A surface rich in arginine and lysine poses a chemical problem: it attracts acidic partners, but its long, flexible, well-hydrated side chains offer many competing ways to pair. A binder has to settle into one arrangement that repays the cost of displacing water. The target here, a sugar fermentation stimulation protein homolog from Desulfurobacteriaceae, presents such a site, and the starting design is an acidic, helical minibinder of 77 residues. Every structure and every change in binding described is computed, not measured.

Target sequence: MRFRSPFKVLDLKEEFGQLTFGTFVERLNRFVVLLLVNGELKKAHLSDTGRLRELLVEGAPLLLAPNPRGKLDYKVVAVKSGGEWVLINTQVHPKIAQGLIEAGCLGFKPKEILREVKRGRSRIDFLIDGDFYLEVKGCNLVKEGVCLFPDAPTERGRKHLEELIRLKREGFRAGVLFLAFRSCFSLRPNAETDSAFAEVFSEAKLSGVDFFAFRLVLKPLSGEVWAVEEIPV

Starting binder: NESDEIIELLLEALAEMIEEYIGGDYYSEEFEEMIEEFAEQAYYEAEDAGNYEALKEVRELARILRDYDDDDDDDDR

The two are predicted to dock like this:
């Protein structure tokens, strides 16, 4: 593969400003959490749709971004679990992906990168060099050392794969780029959670849709996100 | 009351995310899906509490997102 060595792909301090540590107390609903900062109770916004039951446990360390315009005190950026910091903020996924693409991690240096590209009834995350359609998916579910996608049933994800298969038949290049925020030795479709997605995933591979996965490591003191290795898909 | 406070927090966060989606570098299908699920949560909380002003606001925010998506589809042709 074209991954040569670790490199910084994003600076969270540039994206969000000064980062702060906190401690998870309780989830008020899917998107609002209660936490402690310097012994004071605060509320923060989660920008992730997952249940996150194994990550958001009472006492878990949090990395927080400021939220100066709203009543919520912070935005949650990451949580520490099992000795690693797991990014749980969907907002930055496109910027991380663009950094990987620009670095040649797909096996070539791009000449043109377009985002949010309409194709039929779907929008696709990237069109590269006019002929390579790419979808980006975040992954923070790990089971027995294997990164698993999706973490919940995903009709939208299945339909995106079906569109990528159609694009391959039309003579375009097509692929999926996974952003793995946890340590794992491989990435696989989560057939137990979504068997229909897993079936289309297999069909996409057989059709020549390309699959990429890279491990992203967050350094909480600096706010740097690093691409550190390619994960087999 | 506490329900209305939670609803107000959800509405404020929803409005902020829609603004960031429409006007920023944060576009992705994952981010749009998250905003839609957030709006669904806000809708259920407001409906359960009988908070009809909040229901009206959720519908308005959903309309803004929908109109943004429809304009992109129409204008690209």
């Amino acid at each position: 593969m074209r991954f040569r060595s670790p490199f910084k792909v994003l600076d969270l301090k540039e994206e969000f400003g000064q980062l702060t540590f906190g401690t998870f107390v309780e989830r008020l609903n899917r998107f609002v959490v209660l936490l402690l900062v310097n012994g004071e109770l605060k509320k923060a916004h989660l920008s992730d749709t997952g249940r996150l039951r194994e990550l958001l446990v009472e006492g878990a360390p949090l990395l927080l971004a400021p939220n100066p315009r709203g009543k919520l005190d912070y935005k949650v950026v990451a949580v520490k679990s099992g000795g690693e910091w797991v990014l749980i903020n969907t907002q930055v996924h496109p910027k991380i992906a663009q950094g990987l693409i620009e670095a040649g991690c797909l096996g070539f240096k791009p000449k043109e990168i377009l985002r949010e590209v309409k194709r039929g009834r779907s929008r696709i995350d990237f069109l590269i060099d006019g002929d390579f359609y790419l979808e980006v998916k975040g992954c923070n579910l790990v089971k027995e050392g294997v990164c698993l996608f999706p973490d919940a049933p995903t009709e939208r994800g299945r339909k995106h794969l079906e569109e990528l298969i159609r694009l391959k038949r039309e003579g375009f290049r097509a692929g999926v780029l996974f952003l793995a925020f946890r340590s794992c030795f491989s990435l696989r479709p989560n057939a137990e959670t979504d068997s229909a997605f897993a079936e289309v995933f297999s069909e996409a591979k057989l059709s020549g849709v390309d699959f990429f996965a890279f491990r992203l490591v967050l350094k909480p003191l600096s706010g740097e996100v690093w691409a550190v290795e390619e994960i087999p898909v | 009351n506490e329900s209305d406070e939670i609803i107000e927090l959800l509405l404020e966060a929803l409005a902020e995310m829609i603004e960031e989606y429409i006007g920023g570098d944060y576009y992705s299908e994952e981010f749009e899906e998250m905003i839609e699920e957030f709006a669904e949560q806000a809708y259920y909380e407001a409906e359960d509490a009988g908070n009809y002003e909040a229901l009206k606001e959720v519908r308005e925010l959903a309309r803004i997102l929908r109109d943004y998506d429809d304009d992109d589809d129409d204008d690209d042709r």

Each trial makes substitutions in the reference, the best binder so far, and is judged against it. The first reference is the starting design, which has no reliable modelled position on the target and hence no assignable contacts.

The first trial changes E to L at position 33 and E to D at position 37, both in the binder's second helix. The pair is predicted to diminish binding. One carboxylate is removed and another drawn closer to the backbone, but the placement remains uncertain, so contacts cannot explain the loss.

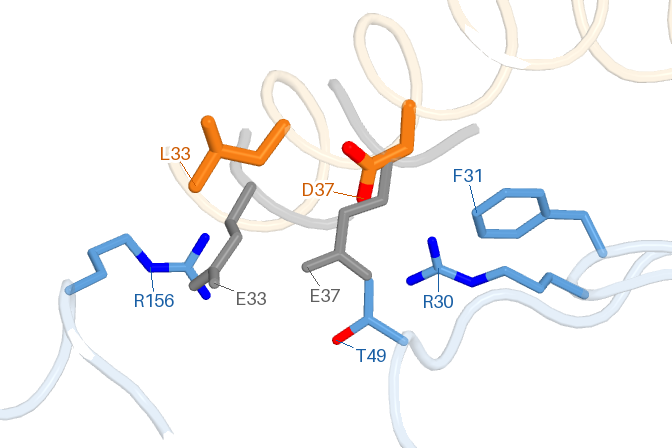
E to L at position 33 and E to D at position 37, with old side chains gray, new ones orange, and target R30, F31, T49 and R156 blue. The close-ups each come from a single predicted structure, whose polar contacts are dashed; the text follows the consensus of the predictions, so the two can differ.

Trial 2 combines E to R at position 36, in the second helix, with D to A at position 72, in the third. This variant is predicted to bind more weakly, again without a settled placement. Losing negative charge may reduce attraction to the basic site.

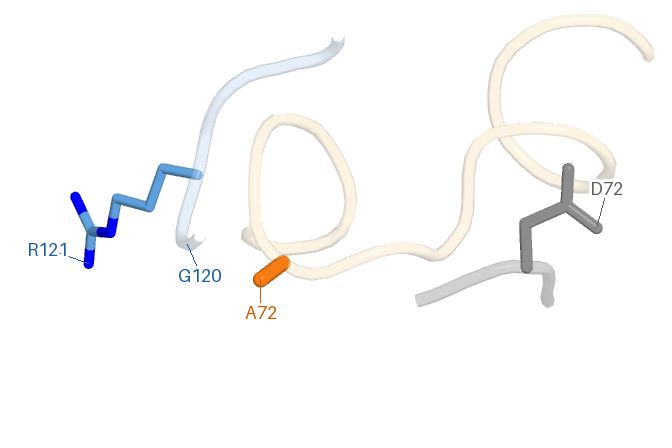
D to A at position 72 near target G120 and R121, with the old binder laid onto the new pose.

Trial 3 pairs A to L at position 13, in the first helix, with E to D at position 37. Binding is predicted to diminish, and no contacts can be trusted. Aspartate at 37 has now appeared in two losing variants, but never alone, so its own effect is unknown.

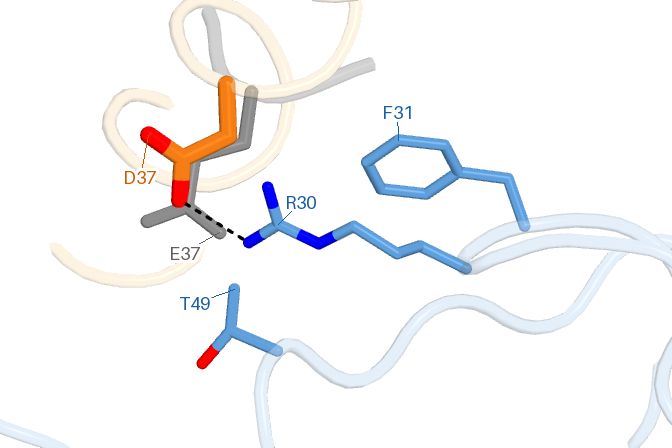
E to D at position 37 beside target R30, F31 and T49.

Trial 4 changes E to Q at position 16, in the first helix. Predicted binding is about the same, and the placement stays unresolved. An amide keeps the shape of the acid without its charge, suggesting that this charge matters little at this stage.

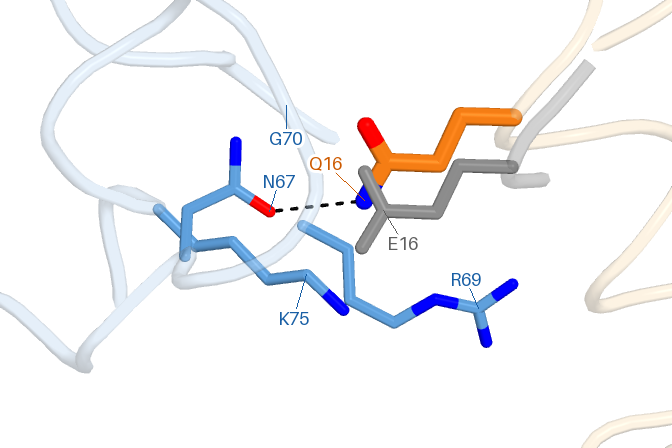
E to Q at position 16 with target N67, R69, G70 and K75.

Trial 5 changes L to I at position 9, in the first helix, and Y to I at position 26, in the loop that follows. The design is predicted to bind more weakly. With no dependable geometry, the effects of altered branching and a lost aromatic ring cannot be separated. The starting design remains the reference.

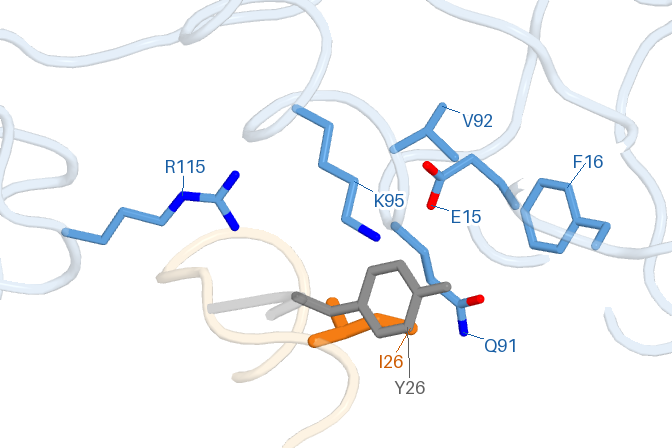
Y to I at position 26 among target E15, F16, Q91, V92, K95 and R115.

Trial 6 changes E to S at position 29, at the start of the second helix. The substitution is predicted to boost binding, and the binder now takes a defined position. S29 hydrogen bonds to target D125 and E135, while its backbone also bonds to D125. Glutamate would probably be repelled by this acidic patch within the basic site, whereas a small hydroxyl can approach and donate a hydrogen bond. This variant becomes the reference.

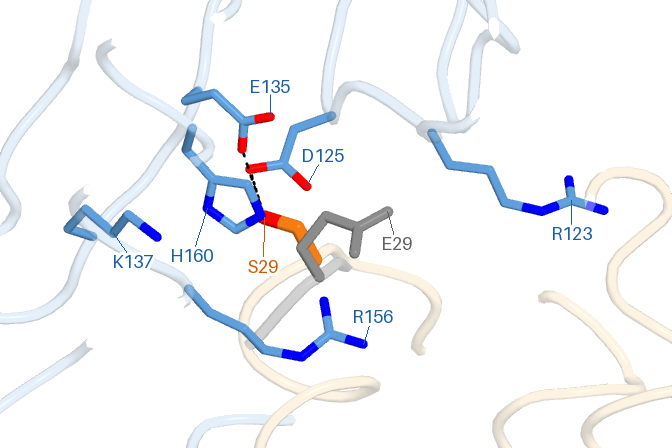
E to S at position 29 with target R123, D125, E135, K137, R156 and H160.

Trial 7 changes Y to W at position 21 and E to K at position 45, where the old residues only graze target R123 and N29, respectively. Predicted binding is essentially unchanged, and the reference stands. The binder sits differently, and neither new side chain finds a lasting partner, consistent with both lying at the margin of the interface.

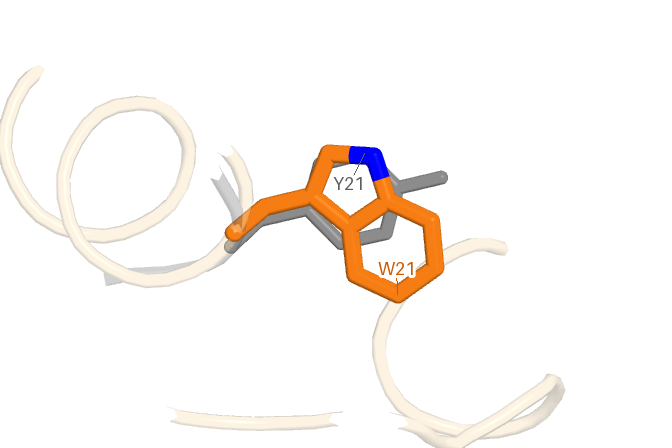
Y to W at position 21, with the old binder laid onto the new pose and no target residue close enough to draw.

Trial 8 changes Q to L at position 41, where the glutamine of the second helix rests against target R30. The variant is predicted to bind more weakly. Leucine lies against target N29 instead, and target F31 gains contact with binder M34 while losing binder L10. A polar amide may suit this polar neighborhood better than a hydrocarbon does.

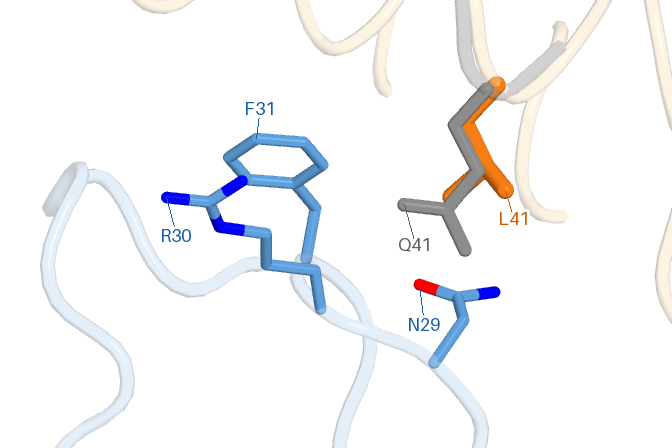
Q to L at position 41 beside target N29, R30 and F31.

Trial 9 changes L to F at position 10 and Y to H at position 68. The leucine touches target N29 and F31, and the tyrosine just brushes target R123. Binding is predicted to hold steady, so neither substitution is kept. F10 retains the same partners, H68 has no consistent one, and the backbone of binder D72 gains a hydrogen bond to target K118. The larger ring seems to be accommodated without evident benefit.

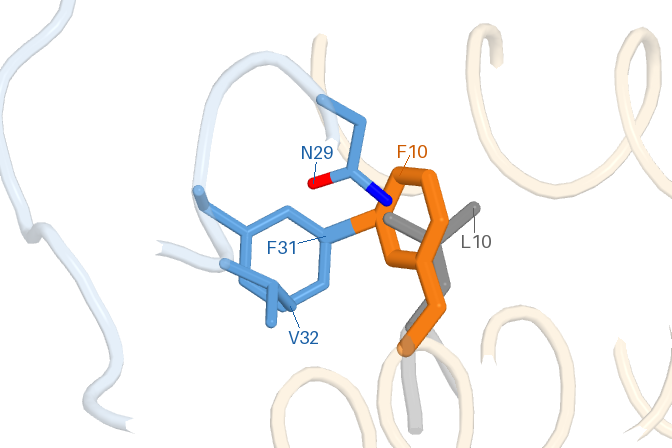
L to F at position 10 with target N29, F31 and V32.

Trial 10 changes L to I at position 9 and E to D at position 20. L9 lies against target V32 and K43, while E20 forms a salt bridge with target K75 and a hydrogen bond with Q91. Together the substitutions are predicted to boost binding. I9 adds target L72 to its neighbors, and D20 keeps Q91 but moves its salt bridge to target R69. Along the same helix, binder E5 meets target K43, binder E12 meets target G70, and binder L10 shifts from target N29 and F31 to V32. Binder E33 loses a hydrogen bond to target T154. The first helix may be better seated overall, though neither substitution can take sole credit. Both enter the reference.

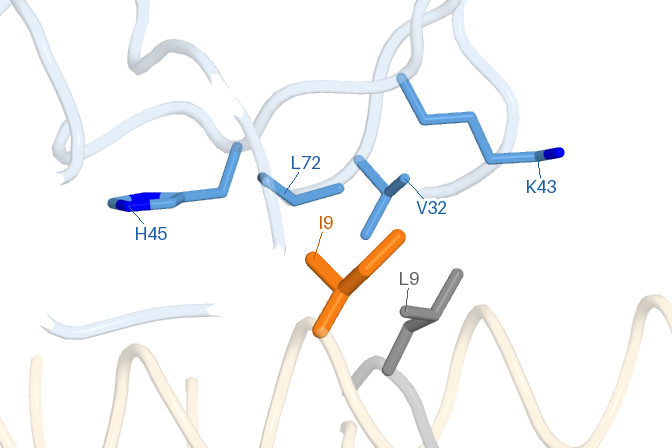
L to I at position 9 among target V32, K43, H45 and L72.

Trial 11 changes I to M at position 9, where isoleucine touches target V32, K43 and L72. This is predicted to diminish binding. Methionine exchanges V32 for target K71. Binder E37 gains target R30, but binder E5 and M34 lose target K43 and T90, respectively. A flexible, unbranched chain probably holds the helix less precisely than compact isoleucine.

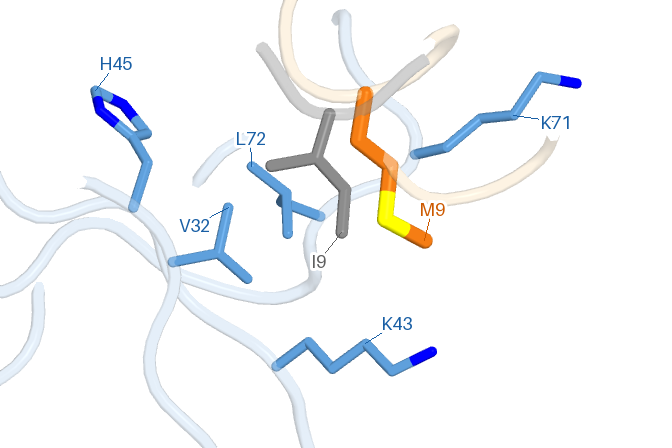
I to M at position 9 with target V32, K43, H45, K71 and L72.

Trial 12 changes S to Q at position 3, which has no regular partner, and E to D at position 33, which leans on target R156. The result is predicted to bind more weakly. Q3 remains unengaged, while D33 keeps R156 and adds a salt bridge to it, and binder E36 also reaches that arginine. However, binder E5 and I9 lose target K43, and binder Y26 loses target K95. A new ion pair apparently need not repay packing lost elsewhere.

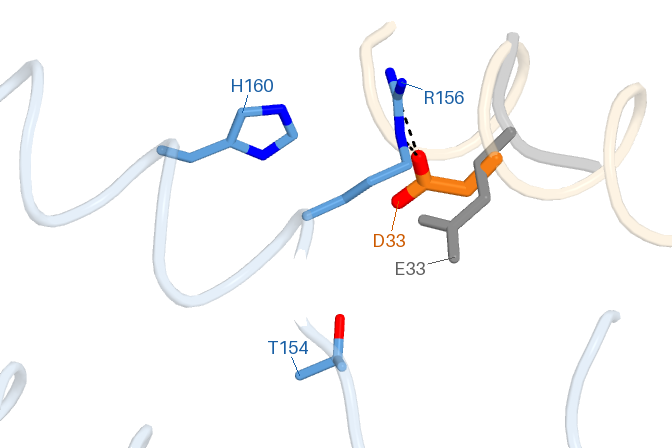
E to D at position 33 near target T154, R156 and H160.

Trial 13 changes S to G at position 28 and E to R at position 32. The loop serine touches target P94, and the glutamate forms a salt bridge with target R156. The variant is predicted to bind more tightly and becomes the reference. The backbones of binder G28 and G24 now hydrogen bond to target E116 and R115, respectively, and binder Y21 also bonds to E116, although binder E5 and I9 give up some packing. R32 sits near target R123, a meeting of like charges that does not explain the gain. Glycine's flexibility may let the loop fit more closely, but its effect is not isolated.

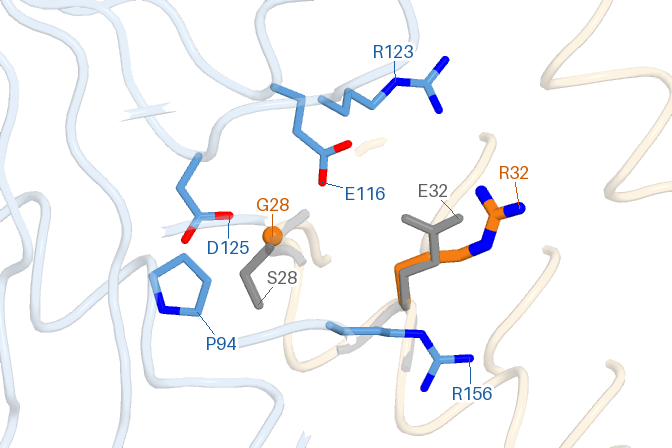
S to G at position 28 and E to R at position 32, with target P94, E116, R123, D125 and R156.

Trial 14 changes Y to I at position 27 and Q to L at position 41. The loop tyrosine nestles among target P94, K95, R115, E116 and F126, hydrogen bonding to Q98 and the backbone of P94. The glutamine now rests on target N29 and F31. The pair is predicted to diminish binding greatly. I27 retains only R115 and E116, L41 scarcely reaches its neighbors, and the loop's backbone hydrogen bonds rearrange. Loss of the ring and hydroxyl is a likely cause, though leucine at 41 was also unfavorable alone.

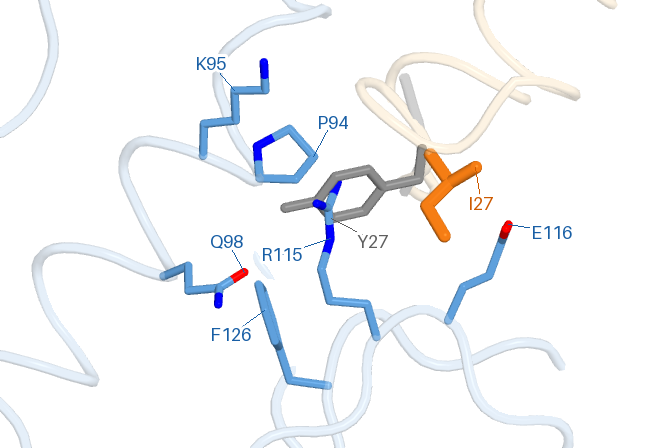
Y to I at position 27 among target P94, K95, Q98, R115, E116 and F126.

Trial 15 combines Y to I at position 27 with E to D at position 12. Y27 has the contacts just described, while E12 touches target G70 and K71 and hydrogen bonds to the K71 backbone. This design is predicted to bind more weakly. D12 keeps the hydrogen bond but not the packing, and I27 again reaches only target R115 and E116. The repeated loss suggests that tyrosine matters here, although neither trial tests it alone.

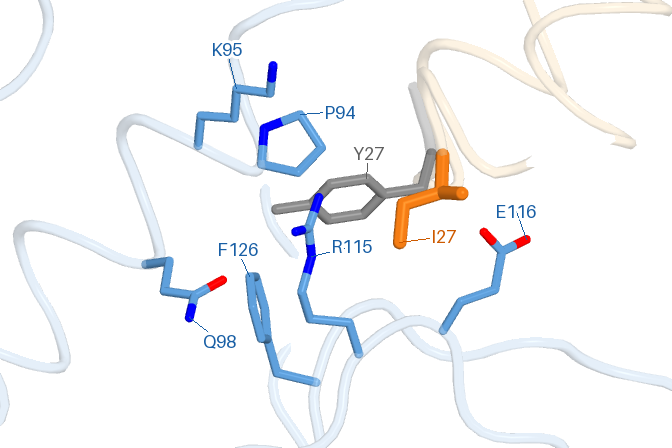
Y to I at position 27, shown with target P94, K95, Q98, R115, E116 and F126.

The best design is that of trial 13, which has a confidently modelled interface and is predicted to bind far more tightly than the start. It carries L to I at position 9, E to D at position 20, S to G at position 28, E to S at position 29 and E to R at position 32.

Final binder: NESDEIIEILLEALAEMIEDYIGGDYYGSEFREMIEEFAEQAYYEAEDAGNYEALKEVRELARILRDYDDDDDDDDR

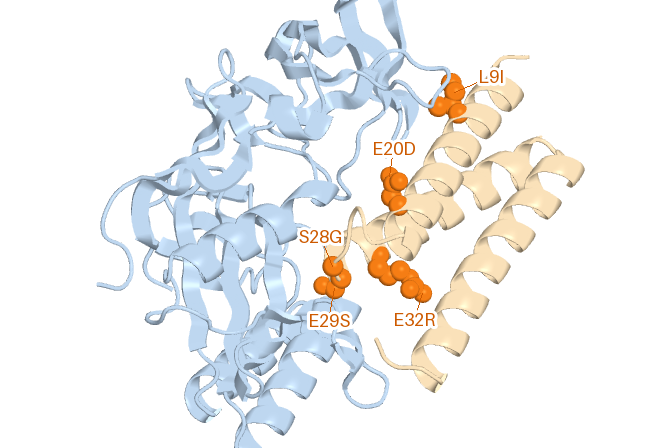
The final complex, with the target pale blue, the binder pale orange, and side chains that differ from the start as orange spheres.

For this target, the predictions favor matching charge patch by patch. The clearest case is a small hydrogen bond donor at binder position 29, facing target D125 and E135. Acids suit the basic patches: binder E16 and D20 pair with target R69, binder E33, E36 and E37 with target R156, and the binder's terminal aspartates with target K118 and R123.

The predictions also favor tyrosine at binder position 27, a branched aliphatic residue at 9 and a polar amide at 41. Glycine at 28 with arginine at 32, like isoleucine at 9 with aspartate at 20, is supported as a pair. They disfavor glutamate at 29, methionine at 9, leucine at 41 and probably isoleucine at 27, as well as a salt bridge gained at the expense of packing elsewhere.